A binder for this site on pimelyl-[acyl-carrier protein] methyl ester esterase from Weeksellaceae faced a mixed chemical problem. The largely helical surface placed nonpolar side chains, which favor burial, among lysines, amides and hydroxyls, which need water or a polar partner. A 69-residue minibinder had to accommodate both kinds. All structures and outcomes here were computed, so experiments might show something different.

Target sequence: MLFYESIGVGKPIVFLHGFLENHKIWNRLQNDLFHHNQIITIDLPGHGNSENFQEVNTMEEMAEKVIEVLDELNLEKVAFVGHSMGGYVTCALADLFPERVENIVLINSSTLPDDEAKKNQRLKACETARKNFNALVSFSMPTLFAAHHRDQFKDELKFVKEIALKTPIEGVCAALKGMRQRPDRSSILYDFKGGIYIIVGMNDETVNPELFLILIPNLPNIHLYKFDGGHMAFIENYDEVLSILKSI

Starting binder: GVKLNTHFPGLTPEENKELRKRLEKLIDAMRDGKSLGKVQDLFFEAAEVPKTDEDFDIMIETIEKLGFN

In silico complex, binder last:
Amino acid sequence: MLFYESIGVGKPIVFLHGFLENHKIWNRLQNDLFHHNQIITIDLPGHGNSENFQEVNTMEEMAEKVIEVLDELNLEKVAFVGHSMGGYVTCALADLFPERVENIVLINSSTLPDDEAKKNQRLKACETARKNFNALVSFSMPTLFAAHHRDQFKDELKFVKEIALKTPIEGVCAALKGMRQRPDRSSILYDFKGGIYIIVGMNDETVNPELFLILIPNLPNIHLYKFDGGHMAFIENYDEVLSILKSI
Amino acid sequence: GVKLNTHFPGLTPEENKELRKRLEKLIDAMRDGKSLGKVQDLFFEAAEVPKTDEDFDIMIETIEKLGFN
């Protein structure tokens, strides 16, 4: 069973963190939403307090483990909020278990698979992490924020880096391999009938929105929000993200 | 372009020269505002060379000081 926390009452919302994150990344949102919603935060396989299950943790297998949490909580159908890798898991949930998904919110994420260059970078990231994990984390964490935001959010950057460094190396590589092999799930933009809320940072180079923005259709259930910032919208654009989450 | 005289105690003179060259390319790319994809490729190329935790620490210190300005 994946580690989770559940607090509050009302419509359930499940929060799925990104690569090298854990449930604590959602602490501020949890505190501002639990009076209006049941807030469930989950540690994905190989992250936080959740065990690493396999050499490769696929987005599909992570989605299956998330369904086990819903079943444990007796929740039939819920909204999902996914950041980055958690957005890939959210896309898998909407594709494979649409009857369990009320709405999806994709924060700094995409329905697209990796291109070949990115697939190769994930393998090199695993190699580097095994040699010296601190080197990978120390190089990567500043790049998550837009350059013009790094001084403003230096304390948040430090917190995100501290969380990342606690990730077990087996979980790091299993997630990189899982992300590497994910399929194109852009069909959900047409096939998923619940609300789709897409939040992109226009300076996000980790999950560059350029190709994804071209792909998003103009449909009544799809809501697109662009902000001037990087990969960490729920930090860099907190008030707007909170407002969006209150409206789903 | 940046020029480095940094010494990596766990590396041979030839490996020191190679890592300095790779780091100069990386840091120049970061300071020139090249894409993150290019910068990441150059980082992983540089990260192939260090052999000890101390050499990795020196590499990261150099990148943090000169690359994220």

Each variant made one swap in the template, meaning the best binder so far, and was compared with it. The starting binder was the first template.

The first swap, I60F, put a ring in the binder's third helix, where Ile60 had rested against target Ala135 and Ser138. Introducing it brought a large decline in predicted binding. Phe60 kept Ser138 but traded Ala135 for target Phe139, which binder Ile63 also reached. The ring may have been too bulky to sit where isoleucine had.

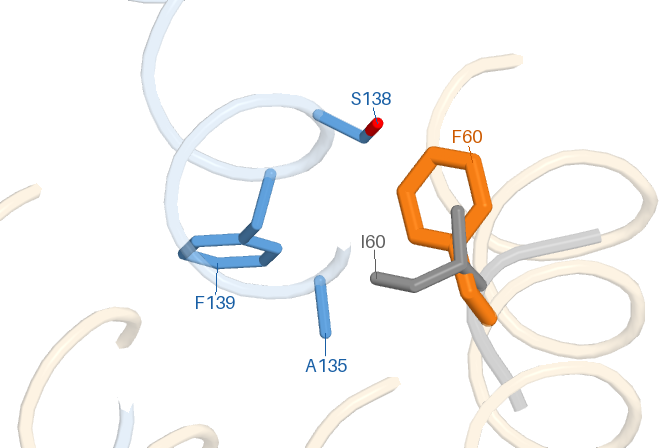
I60F is shown with target Ala135, Ser138 and Phe139, with the old side chain gray, the new one orange and target residues blue. In every panel, a dashed line is a polar contact in that particular model; a bond that most other predictions lack is treated as absent in the text.

In the binder's second helix, L36I replaced a leucine that lay against target Thr143 and Glu205 and formed a backbone hydrogen bond with the latter. The prediction was a worse binder. Ile36 touched the same residues, but the hydrogen bond disappeared, as did the salt bridge between binder Glu48 and target Lys124. Branching closer to the backbone probably shifted how the helix sat.

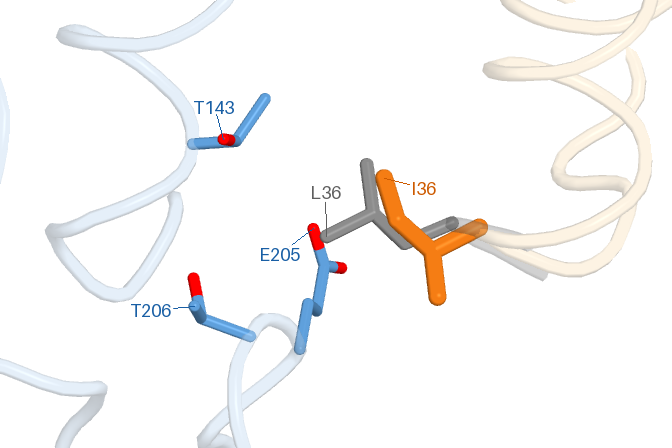
L36I is shown with target Thr143, Glu205 and Thr206.

F68M changed a loop residue near the binder's end, whose ring had covered target Phe139, Pro142 and Thr143. This swap was expected to lower affinity. Met68 retained only Phe139, and binder Ile60 lost target Ser138, although binder Ala47 and Pro50 gained backbone hydrogen bonds to target Lys131. A slender, flexible chain apparently could not replace the broad face of a ring.

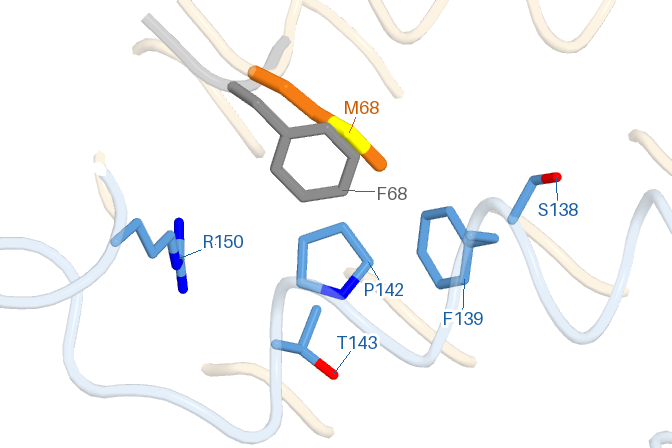
F68M is shown with target Phe139, Pro142, Thr143 and nearby residues.

A47G removed a methyl group from the binder's second helix, where Ala47 had only grazed target Thr128 and Lys131. With this swap made, the modelled grip was far looser than the template's. Gly47 had no stable contact, binder Ile60 lost target Ser138, and binder Ile63 gained target Phe139. These small changes hardly explained the size of the loss. Glycine's tendency to destabilize helices was a plausible cause.

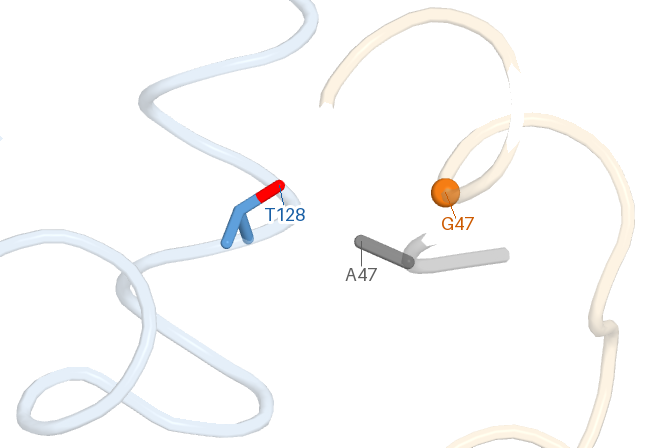
A47G is shown with target Thr128.

V39N placed an amide where binder Val39, also in the second helix, had leaned on target Phe139. The predicted effect was much weaker binding. The complex could not be modelled reliably, leaving no new contacts to interpret. Asparagine may have been costly to strip of water beside a nonpolar ring.

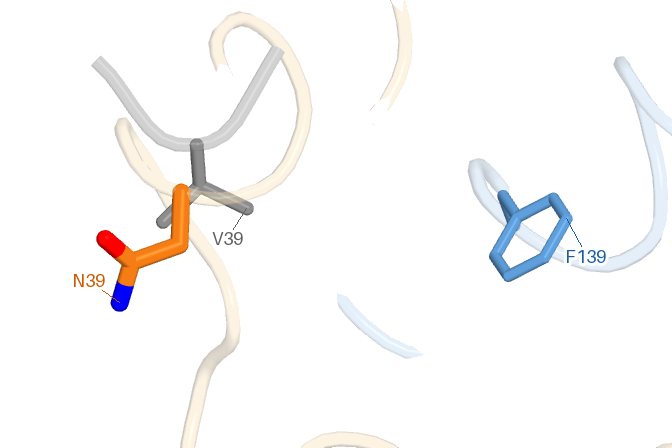
V39N is shown with target Phe139.

F43V shortened binder Phe43, which reached from the second helix to target Thr128, Leu136 and Phe139. Introducing it gave a steep decline in computed binding. Val43 held only Phe139. Binder Met59 and Ile60 picked up that ring as Val39 left it, and binder Ala47 gained a backbone hydrogen bond to target Lys131. The rearrangement seemingly could not make up for the missing reach toward Thr128 and Leu136.

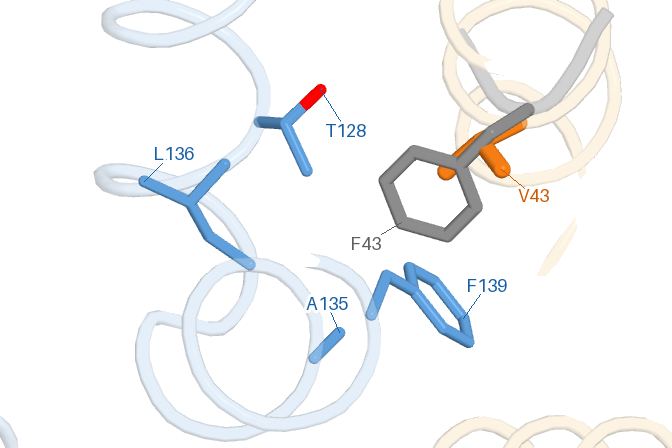
F43V is shown with target Thr128, Ala135, Leu136 and Phe139.

In the binder's first helix, M30E exchanged a methionine that touched target Phe139 for glutamate. The result was a far worse binder by prediction. No trustworthy arrangement of the complex emerged, so any explanation rested on general chemistry: a carboxylate is strongly hydrated and gains little from lying against an aromatic face.

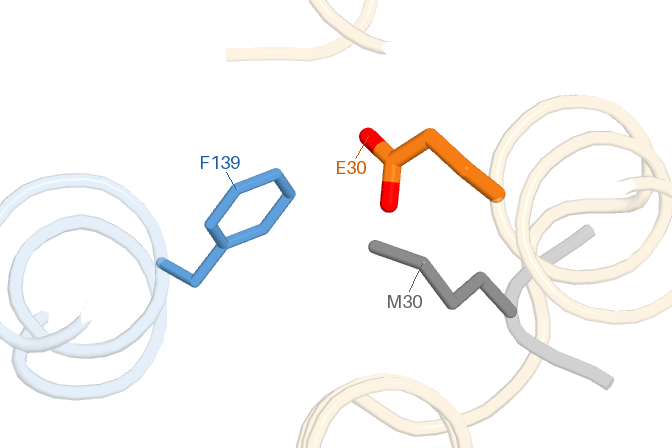
M30E is shown with target Phe139.

F43I returned to the binder ring that spanned target Thr128, Leu136 and Phe139, this time offering one carbon more than valine. It was expected to lower affinity greatly. Ile43 reached only Phe139, where binder Met59, Ile60 and Ile63 gathered while Val39 withdrew. The salt bridge from binder Glu48 to target Lys124 also broke. Being nonpolar was apparently not enough without the ring's length and breadth.

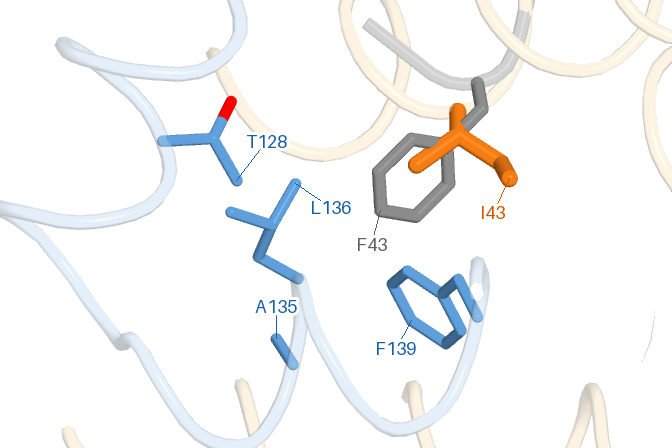
F43I is shown with target Thr128, Ala135, Leu136 and Phe139.

D57Q removed a charge from the binder's third helix, where Asp57 had just brushed target Asn134. With the swap made, the predicted grip was about as tight as before, and the template stayed as it was. Gln57 brushed Asn134 just as lightly. Either side chain probably remained mostly in water, where the difference mattered little.

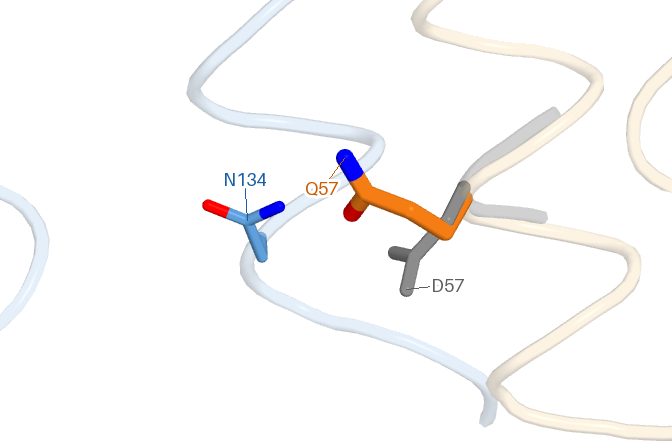
D57Q is shown with target Asn134.

F44L altered a ring in the binder's second helix that nestled among target Gln121, Lys124, Ala125, Thr128 and Leu136. The computed effect was weaker binding. Leu44 fell short of Thr128 and Leu136, and binder Phe43 also lost Thr128. Binder Asp41 settled against Gln121 and binder Ile63 against target Phe139, but leucine seemed to fill only part of the space that phenylalanine had occupied.

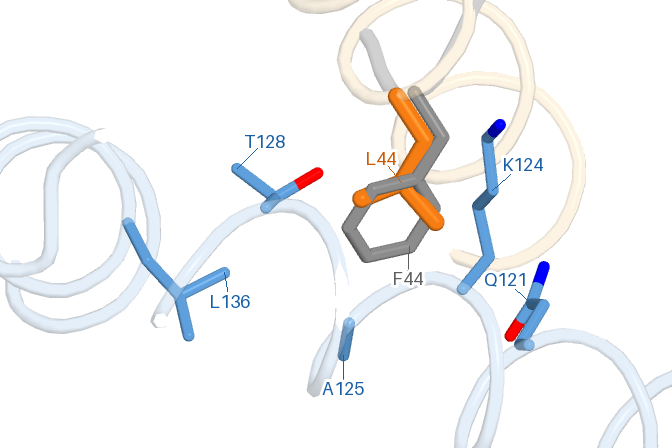
F44L is shown with target Gln121, Lys124, Ala125, Thr128 and Leu136.

V39L added a carbon to the binder valine that rested on target Phe139. Introducing it brought an improvement in predicted binding, and this variant became the template. Leu39 itself only skimmed Phe139, but binder Leu26 now met that ring and binder Phe43 gained target Ala135. The benefit therefore looked indirect, with a larger nonpolar side chain perhaps settling its neighbors into better positions. Leucine also generally suits a helix better than valine does.

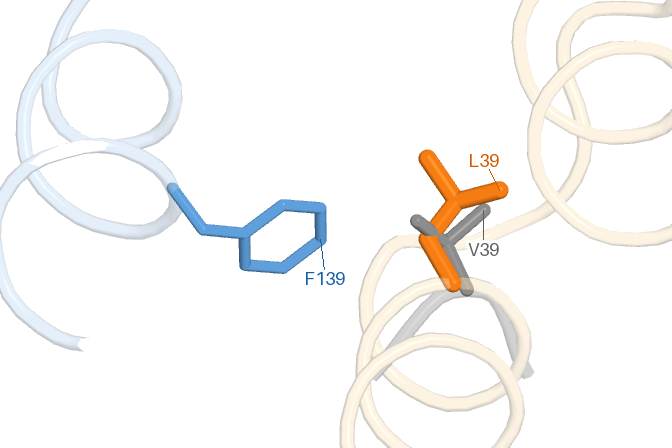
V39L is shown with target Phe139.

Next, Q40F replaced the adjacent binder glutamine, which had lain against target Gln121. The prediction was a better binder, so the template became V39L+Q40F. Phe40 faced target Phe139 and Ser140 instead, and binder Met30 and Ile63 both came into steady contact with Phe139. The added ring probably helped enclose the target's own ring in a nonpolar cluster, shielding both from water.

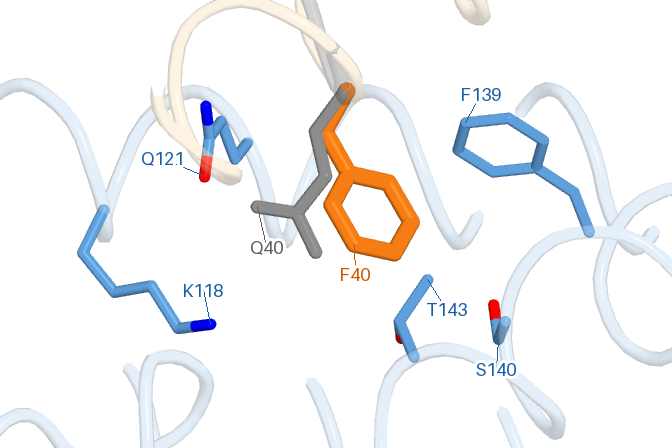
Q40F is shown with target Gln121, Phe139, Ser140 and nearby residues.

In this template, binder Phe43 touched target Thr128, Ala135, Leu136 and Phe139, and F43L exchanged it for leucine. The swap was expected to reduce affinity. Leu43 kept only Phe139, which binder Leu39 now pressed against. Binder Ile60 moved from target Ser138 to Asn134, and a salt bridge from binder Glu64 to target Lys161 appeared as the Glu48 bridge was lost. Like valine and isoleucine, leucine seemed unable to span this patch.

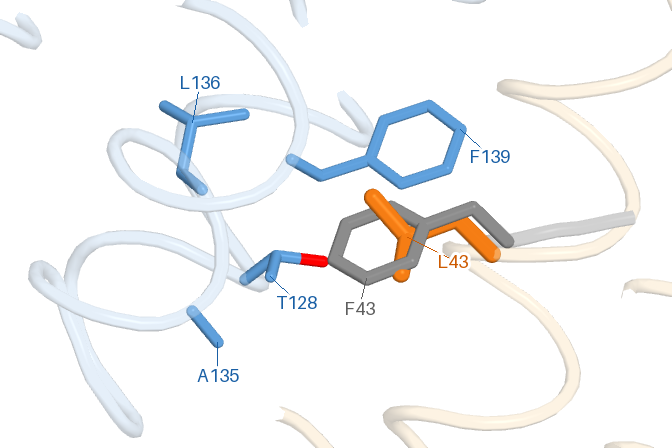
F43L is shown with target Thr128, Ala135, Leu136 and Phe139.

L36Y put a phenol in place of the binder leucine beside target Thr143 and Glu205. Once it was made, the modelled grip was looser than the template's. Yet Tyr36 kept those contacts and the backbone hydrogen bond, added a hydrogen bond to target Arg150, and was joined on Thr143 by binder Phe40. The contacts did not explain the loss. Together with the isoleucine result, it suggested a preference for leucine's particular shape.

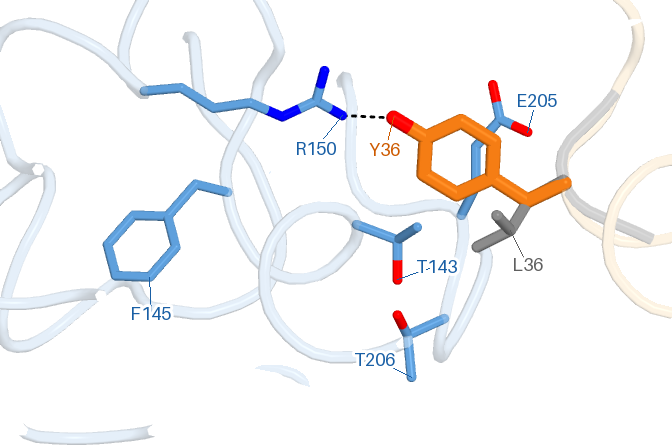
L36Y is shown with target Thr143, Arg150, Glu205 and nearby residues.

L39V restored the original valine, now with Phe40 beside it, where binder Leu39 had been in faint contact with target Phe139. The predicted effect was weaker binding. Val39 sat against Phe139 again, while binder Phe43 lost target Ala135. This reversal supported the idea that leucine helped by positioning its neighbors, and that direct contact alone was a poor guide to a residue's worth.

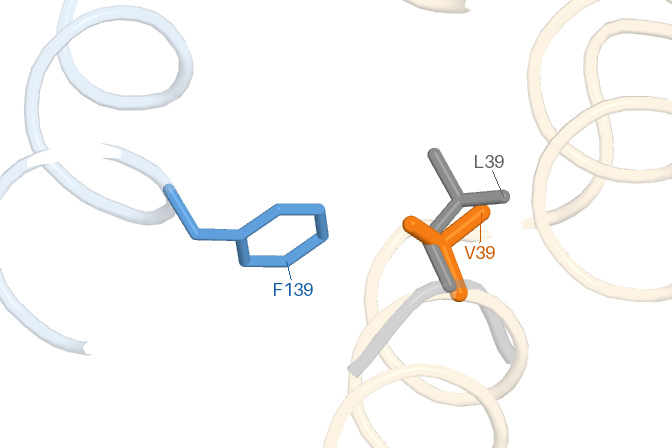
L39V is shown with target Phe139.

E64P changed a glutamate in the binder's third helix that had only marginal contact with target Ser138 and Lys161. Introducing it caused a large drop in computed binding. Pro64 made no lasting contact, and binder Met30 lost target Phe139. Proline lacks the backbone amide hydrogen that helical bonding needs, so it may have distorted the fold supporting the interface.

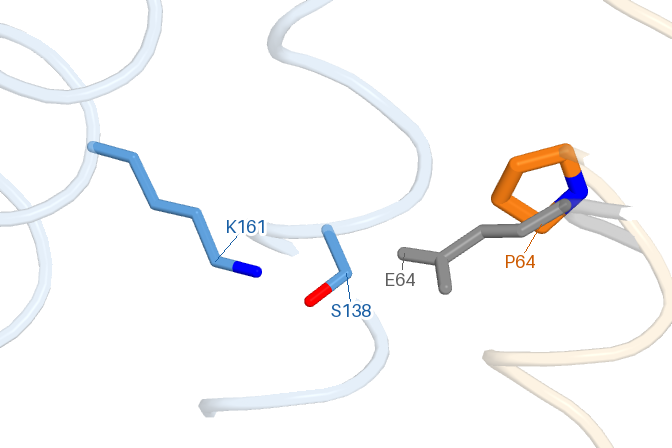
E64P is shown with target Ser138 and Lys161.

F44Q substituted an amide for the binder ring lodged among target Gln121, Lys124, Ala125, Thr128 and Leu136. The expected effect was far weaker binding. Gln44 touched only Lys124, while binder Phe40 left target Ser140 and took up Ala125 and Leu136. Although partly lined by polar residues, this spot probably favored a broad nonpolar partner for their carbon atoms, a role that leucine had partly filled and glutamine hardly could.

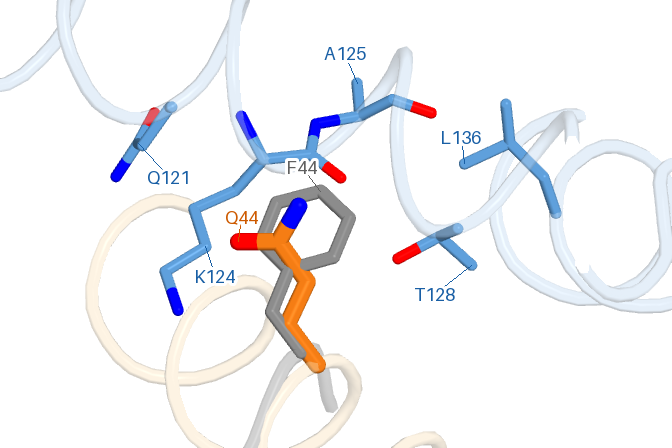
F44Q is shown with target Gln121, Lys124, Ala125, Thr128 and Leu136.

The best design overall was V39L+Q40F. It was predicted to bind far better than the starting binder, and its interface was modelled with confidence.

Final binder: GVKLNTHFPGLTPEENKELRKRLEKLIDAMRDGKSLGKLFDLFFEAAEVPKTDEDFDIMIETIEKLGFN

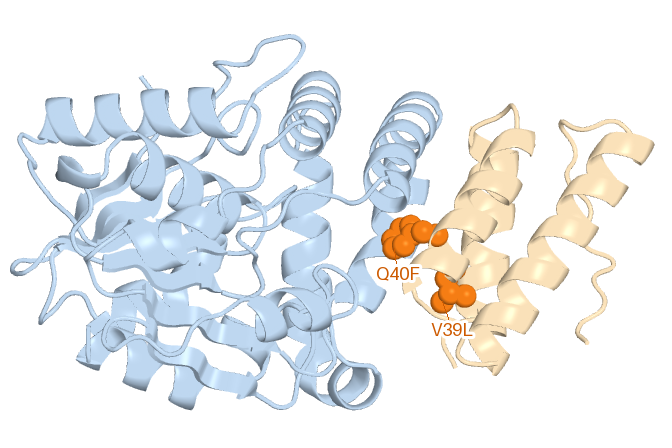
The whole final complex is shown with the target pale blue, the binder pale orange and the changed side chains, Leu39 and Phe40, as orange spheres.

The predictions favored a nonpolar enclosure around target Phe139, built from binder Leu26, Met30, Phe40, Phe43, Ile63 and Phe68, with Leu39 apparently supporting it. Phenylalanine outperformed every replacement tried at binder positions 43 and 44, where it reached target Thr128 and Leu136, and at position 68, where it covered target Pro142 and Thr143. Leucine was preferred at binder position 36 and isoleucine at 60. Around this core, the favored design kept hydrogen bonds to target Gln121, Asn132 and Glu205 and a salt bridge to target Lys124, while peripheral binder position 57 accepted either aspartate or glutamine.

The predictions disfavored charged or amide side chains at binder positions 30 and 39 respectively, smaller substitutes for the interface rings, aromatic bulk at 36 or 60, and glycine or proline at helical positions 47 and 64. In these models, the target wanted broad, well-fitted nonpolar side chains presented on intact helices.